Substitutions in a nanobody modelled against a bacterial nucleotidyl transferase domain

The starting design was a 120-residue nanobody (VHH) that sat against a largely helical surface of its target, a bacterial polymerase nucleotidyl transferase domain-containing protein. All structures and binding outcomes described here were computed, and none came from experiment. Residues are numbered sequentially along each chain, without an antibody numbering scheme.

Target sequence: MRKKVMNIKEFKKIAIPACEKFKVKRLDVFGSLARGETNSKSDVDLLVEFNDPPHELSKRFFGLLHYLEDSLETRIDLLTSSNLKNPYFREKALRERQTVYER

Starting design: EVQLVESGGGVVQPGGSLRLSCAASGFTISDREMEWYRQAAGIERELIAAISKDGRTSYVDSVKGRFTISRDNSENTMYLQMNSLRAEDTGLYYCATDKDPLSDPGDDYWGQGTLVTVSS

The predicted pose of the binder on its target:
């Protein structure tokens, strides 16, 4: 059964323990979740930063991605700031973002 | 009591294909995140592909589009289909999982590795 329509408070309950497990420095939402416009088919768009120096970045990135996708039963678009190469898209994402975890 | 046994490595020419297998015992593979690592001589092991409990897959850029991770839950076995092999793919390939993927990491479980050599 599909889980209920996601809001940021419900997302945080799942995301915060995941960020601690995978040693995330900062996690932001953007897109429809950040705008409060989600429906049952919305992807969840996330911007992640990891601590420097990076250790096992692929494992932390894939682990976070898979944990969130499995827990939320939805597609996650998980990006780093270096993945945001289109200046227009980058500016829009950063303007919309809401921080859900920062250590 | 948990064991992971890799097989399917061998010598292949550039552009060739191989299918690696990781037979698991002592746990159900669909209950855990499963991973393939590659270790070239003189380099640290690197994660190259992963499959989640629910079957979601991820790949590092260097193998994306060429390698496919999959599993057969009825045989409790994970696979890595490797196509368009290159010399830089040469190395020892390991399958792995966390002992407890949802809480503390604990010790990882690792296979012994299977050797893939890509040479003319």
């Amino acid at each position: 059964m599909r889980k209920k329509v996601m809001n940021i408070k419900e997302f945080k309950k799942i995301a915060i323990p995941a960020c601690e497990k995978f040693k995330v420095k900062r996690l932001d939402v953007f897109g429809s979740l950040a705008r409060g416009e989600t429906n049952s088919k919305s992807d969840v768009d996330l911007l992640v930063e990891f601590n420097d120096p990076p250790h096992e970045l692929s494992k932390r990135f894939f682990g976070l991605l898979h944990y969130l996708e499995d827990s939320l039963e939805t597609r996650i678009d998980l990006l780093t700031s270096s993945n945001l190469k289109n200046p227009y898209f980058r500016e829009k994402a950063l303007r919309e973002r809401q921080t859900v975890y920062e250590r | 009591e948990v064991q992971l046994v890799e097989s399917g490595g061998g010598v292949v020419q550039p552009g060739g294909s191989l299918r690696l297998s990781c037979a698991a015992s002592g746990f159900t593979i669909s209950d855990r995140e499963m991973e393939w690592y590659r270790q070239a001589a003189g380099i640290e092991r690197e994660l190259i592909a992963a499959i989640s409990k629910d079957g979601r897959t991820s790949y590092v850029d260097s193998v994306k589009g060429r390698f496919t991770i999959s599993r057969d839950n009825s045989e409790n076995t994970m696979y890595l289909q490797m196509n368009s092999l290159r010399a830089e793919d040469t190395g020892l390939y390991y399958c792995a999982t966390d002992k407890d993927p949802l809480s503390d990491p604990g010790d990882d479980y690792w296979g012994q590795g299977t050797l893939v050599t890509v040479s003319s």

In CDR1, Glu33 hydrogen-bonded to target His66, and Glu35 formed a salt bridge with target Lys59. CDR2 gathered around target Asp70, which met the binder's Ser52, Asp54, Arg56 and Lys53 backbone. Binder Leu47, Ser58 and Val60 lay against target Phe62, while CDR3 reached target Lys21, Lys59 and Tyr67. Each mutant was built from, and compared with, the best design so far, termed the reference.

E33R, D100N and S103D were checked together in silico and looked like a large downgrade. In the reference, Glu33 had bonded to target His66, Asp100 had grazed target Lys21, and Ser103 had shared a backbone hydrogen bond with that lysine. The mutant could not be placed reliably on the target. A long, positive arginine may have fitted poorly beside His66, but the three effects could not be separated.

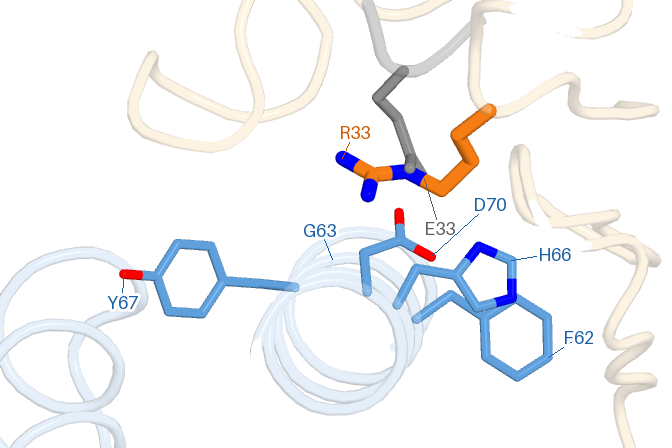
E33R near target Phe62, His66, Tyr67 and Asp70, with the old side chain in gray, the new one in orange and target residues in blue. Here and below, any dashes link polar atoms that lie close in one sampled model; some don't hold up in repeat predictions, and the text doesn't count them.

With R56K included, the binder was predicted to fall far short of the reference. Arg56 had rested on target Glu69 and paired with Asp70, whereas the lysine mutant had no dependable binding mode. Since the charge was conserved, the longer reach of arginine or its flat guanidinium group probably mattered.

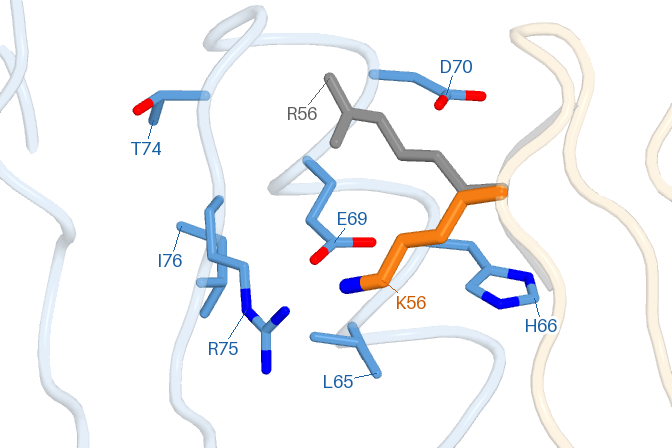
R56K, overlaid on the reference pose, with target His66, Glu69, Asp70 and Arg75.

R56F, considered next, greatly worsened predicted binding. Phenylalanine offered a flat surface but no charge or hydrogen-bond donor for target Glu69 and Asp70, and no convincing complex emerged. Flatness alone, like charge alone, seemed unable to replace the arginine.

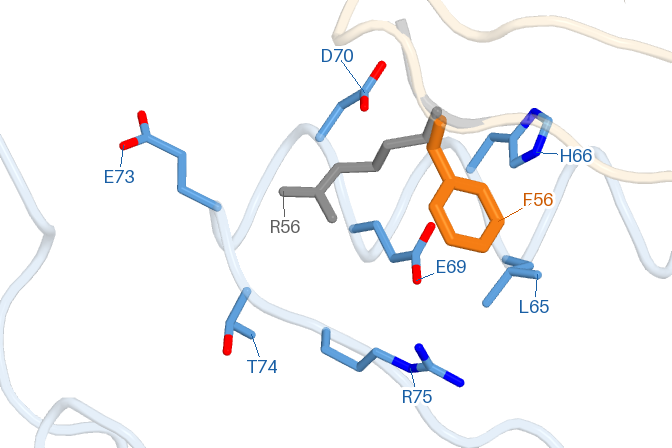
R56F, overlaid on the reference pose, near target Leu65, Glu69, Asp70 and Arg75.

The modelled interaction between the target and the E35Y mutant was essentially unaffected. Tyr35 leaned on target Lys59 in place of the salt bridge. Elsewhere, binder Ala50 gained contact with target Phe62, and Lys53 lost its backbone bond to target Asp70. Gains and losses may have cancelled, and Glu35 was retained.

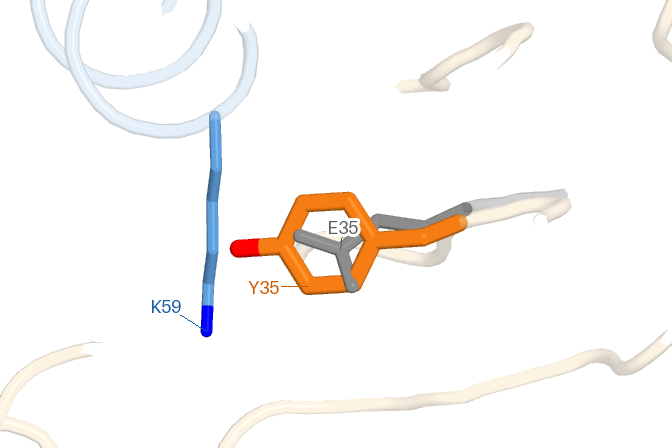
E35Y beside target Lys59.

A computational check of S52T, D98Y and S103N pointed to a much poorer binder. Ser52 had touched target His66 and bonded to Asp70, Asp98 had paired with target Lys59, and Ser103 had made a backbone bond with target Lys21. The mutant's position was too uncertain to assign new contacts. Crowding by threonine and loss of the acidic charge were both plausible causes, though neither was isolated.

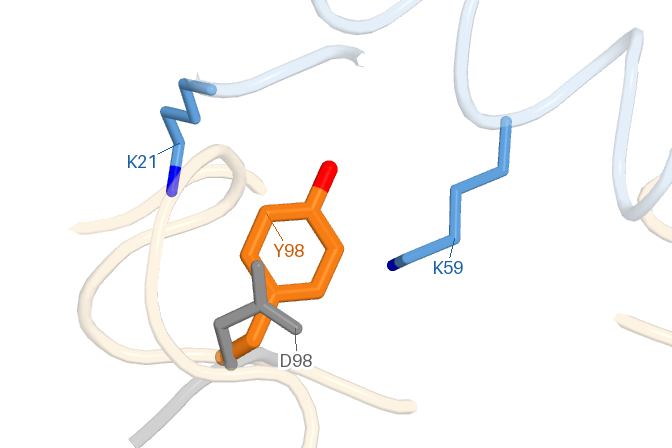
D98Y, superimposed on the reference pose, with target Lys21 and Lys59.

When it carried T57Q, the binder was expected to underperform the reference. Both threonine and glutamine only brushed target His66, but the nanobody shifted and Arg56 lost its salt bridge to target Asp70. The effect appeared indirect, as the contacts of position 57 did not explain it.

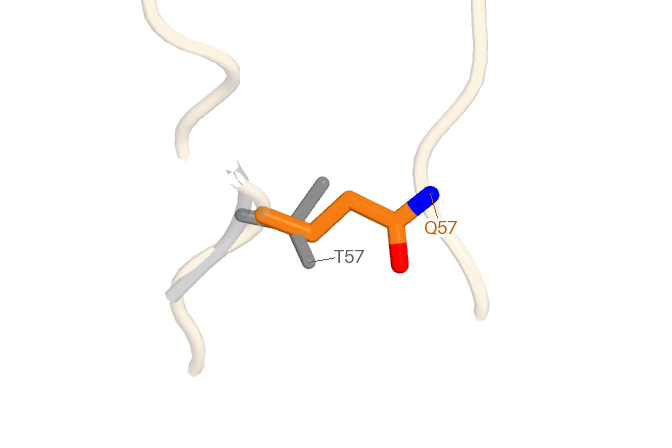
T57Q, with the earlier binder laid onto the new pose and no target residue near enough to draw.

E33Y, taken alone, sharply weakened modelled binding. Glu33 had both lain against target His66 and hydrogen-bonded to it, and with tyrosine no trustworthy arrangement was found. The site probably suited a carboxylate beside the histidine better than a bulky ring.

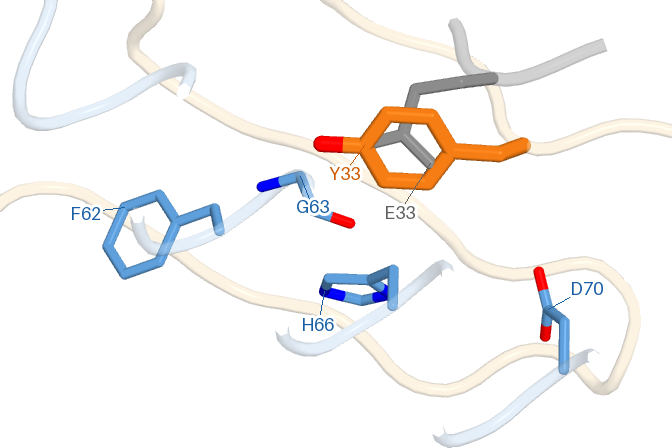
E33Y among target Phe62, Gly63, His66 and Asp70.

The predicted interaction of the target with the E33V, D54G and Y59W mutant suffered severely. Valine could not reproduce the Glu33 hydrogen bond to target His66, glycine removed the side chain beside target Asp70, and tryptophan enlarged a residue that had scarcely reached target Phe62. No reliable complex was obtained. Losing Glu33 was a reasonable suspect, although the other substitutions may have contributed.

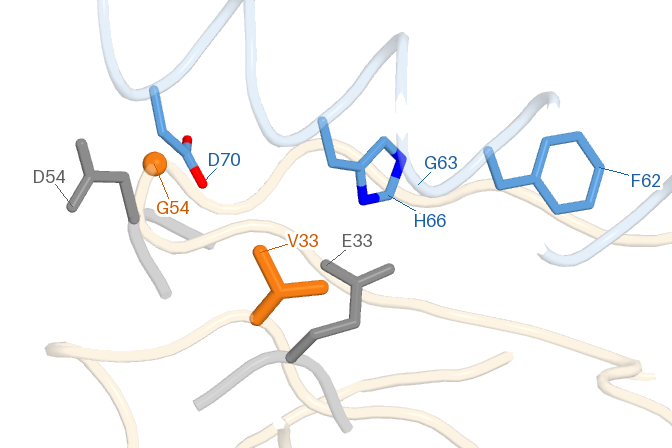
E33V and D54G with target Phe62, Gly63, His66 and Asp70.

D54S was examined in silico and looked like an upgrade. Asp54 had pressed a negative charge against target Asp70, whereas serine hydrogen-bonded to it. Replacing repulsion with a small neutral donor probably explained the gain. Binder Arg56 lost its salt bridge to Asp70 here too, suggesting that this particular pairing was dispensable. The mutant became the reference.

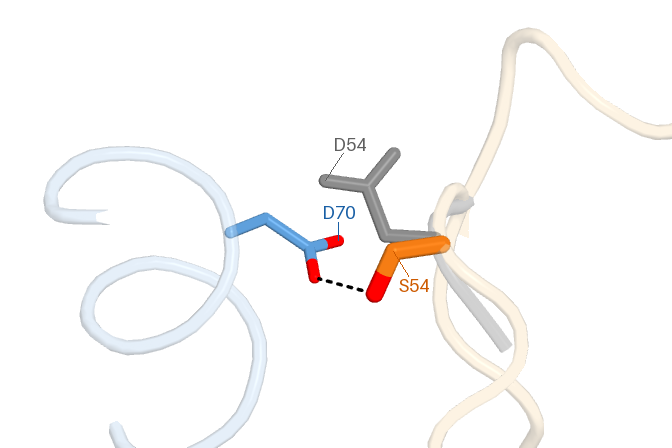
D54S beside target Asp70.

With D100T, G106D and D108K added, the binder was predicted to outbind that reference. The local changes did not explain this. Thr100 lost a backbone bond to target Lys21, and Asp106 made no lasting contact where glycine had skimmed target Glu56 and Lys59. Lys108 replaced a salt bridge to Lys59 with a like charge. Binder Tyr37 also lost its bond to Lys59, and Leu47 its contact with target Ser58.

Elsewhere in this mutant, Ser54 gained a backbone bond to target Asp70, while Pro101 and Leu102 settled against target Tyr67 and Lys21, respectively. A better-seated CDR3 may have outweighed the losses. No single substitution could be credited, and all three were carried forward.

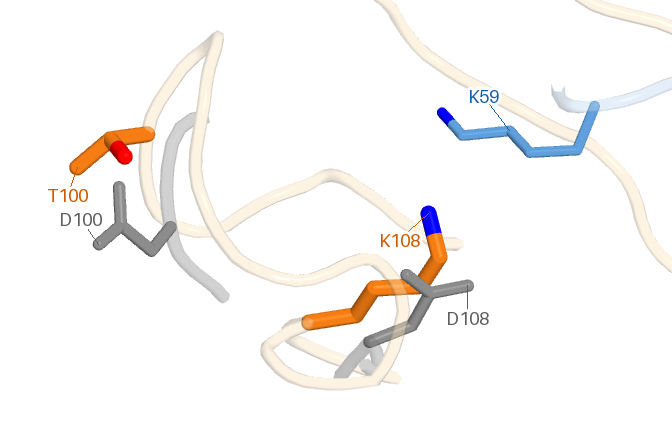
D108K and D100T, shown with target Lys59.

S58Q, considered on this background, greatly reduced computed binding. Binder Ser58 had fitted against target Phe62 while hydrogen-bonding to His66, and the mutant had no well-defined placement. Glutamine can also form hydrogen bonds, so its greater length was the likelier difficulty.

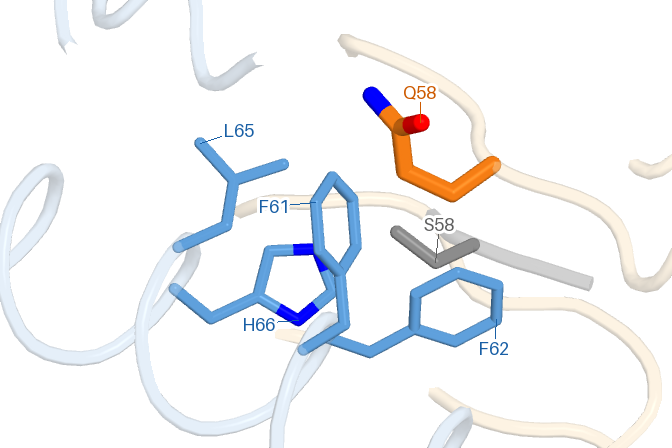
Binder substitution S58Q near target Phe61, Phe62, Leu65 and His66.

The modelled interaction between the target and the S103R mutant suffered. The backbone bond between Ser103 and target Lys21 gave way to a glancing contact, and Pro101 lost both its own bond to Lys21 and its packing against target Tyr67. A large positive side chain near the lysine may have unsettled the loop.

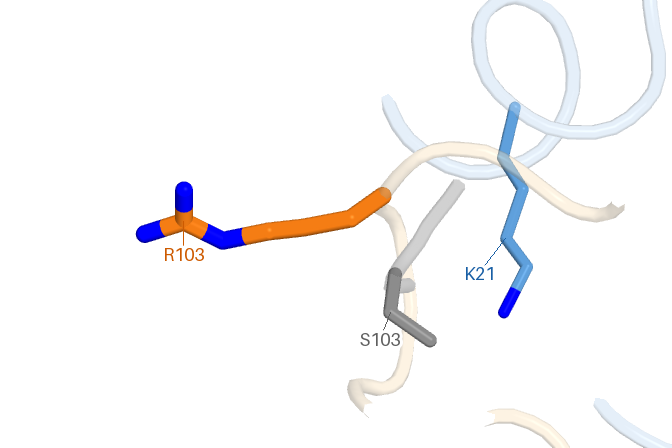
S103R beside target Lys21.

Checked computationally, E35P, S54M and S58D together looked like an even trade. Pro35 gave up the salt bridge to target Lys59. Met54 kept the backbone bond to target Asp70 but exchanged the side-chain bond for packing. Asp58, shorter than glutamine, preserved the serine's contacts and added packing against target His66. Binder Tyr37 gained contact with target Lys59, and Pro105 with target Lys21 and Phe22, while Asp98, Pro101 and Leu102 of the binder each lost an interaction. These changes apparently balanced, and the reference was kept.

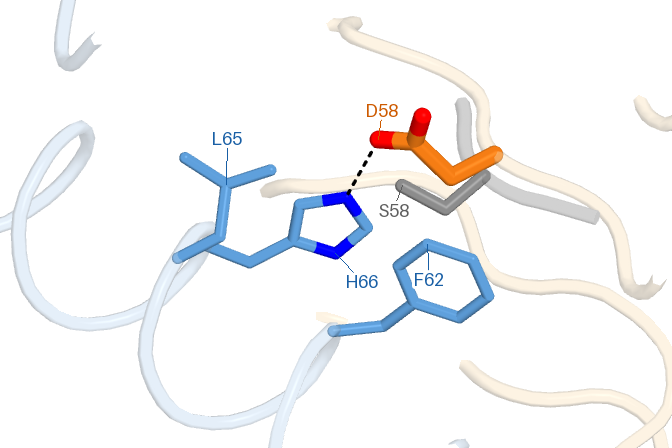
Binder substitution S58D with target Phe62, Leu65 and His66.

As long as E33L, A50Q and R56L were present, the binder was expected to trail the reference by a wide margin. Glu33 had bonded to target His66, which Ala50 only just reached. Arg56 had by then lain along target Leu65, His66 and Glu69, forming a salt bridge with the last despite the nearby target Arg75. The mutant yielded no credible complex. Losing two polar contacts was a likely cause, consistent with the single substitutions at 33 and 56, while the role of Gln50 remained unknown.

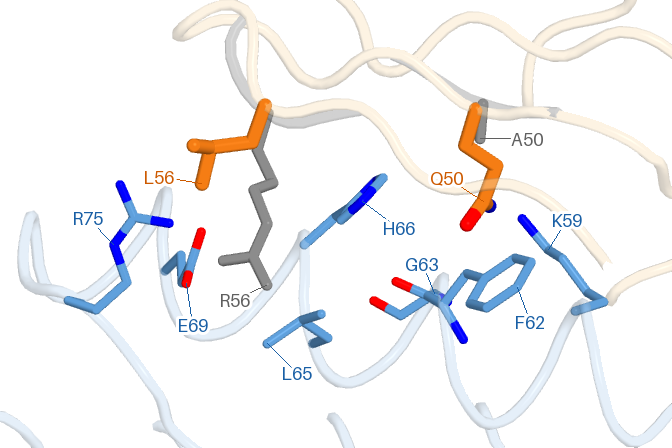
R56L and A50Q, overlaid on the reference pose, with target Phe62, Leu65, His66 and Glu69.

K108V, taken alone, improved predicted binding. Lys108 had stood near target Lys59, whereas valine made no persistent contact, so the benefit plausibly came from relieving repulsion. Binder Leu47 regained its packing against target Ser58 and added a backbone bond to it, although Arg56 left target Leu65. This mutant became the reference.

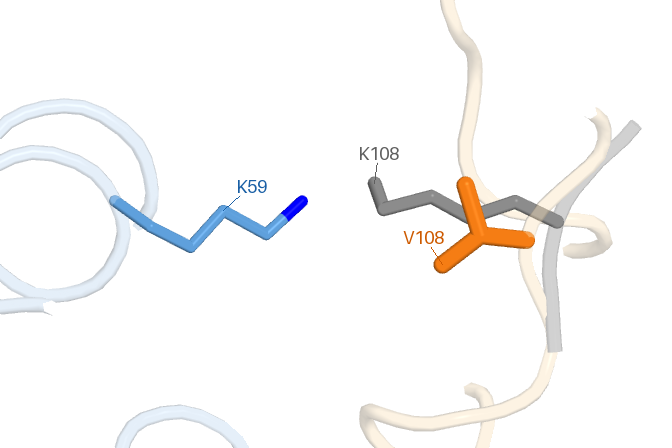
K108V with target Lys59.

The computed interaction between the target and the Y59F mutant was little changed. Either ring made only marginal contact with target Phe62, suggesting that the hydroxyl contributed little to the interface. Tyr59 was retained.

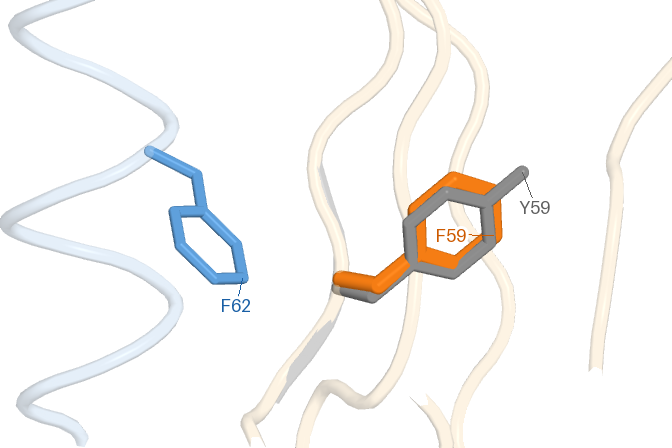
Binder substitution Y59F near target Phe62.

The best design overall was therefore the K108V mutant, which differed from the start by D54S, D100T, G106D and D108V. It was predicted to bind far better than the starting design, and its interface was modelled with confidence.

Final design: EVQLVESGGGVVQPGGSLRLSCAASGFTISDREMEWYRQAAGIERELIAAISKSGRTSYVDSVKGRFTISRDNSENTMYLQMNSLRAEDTGLYYCATDKTPLSDPDDVYWGQGTLVTVSS

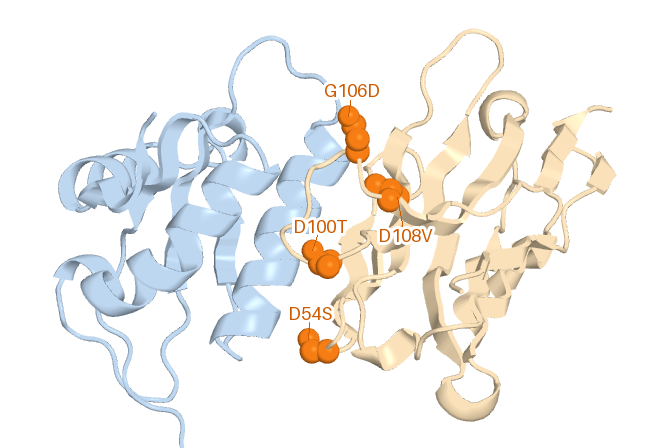
The final complex, with the target in pale blue, the binder in pale orange and side chains that differ from the start as orange spheres.

Taken together, the predictions favored closely fitted polar side chains around target His66, Glu69 and Asp70. On the binder, this meant glutamate at 33, arginine at 56, a short hydrogen-bonding residue at 58 and a neutral residue such as serine at 54, supported by Ser52 and the Lys53 backbone. Binder Leu47 and Val60 supplied a hydrophobic cover for target Phe62, and Pro101, Leu102 and Ser103 held the patch around target Lys21 and Tyr67. Binder Glu35 and Asp98 complemented target Lys59, although position 35 tolerated tyrosine. The predictions argued against an acid at 54 facing target Asp70, a lysine at 108 facing target Lys59, long side chains at 58 or 103, and every tested replacement of Glu33 or Arg56.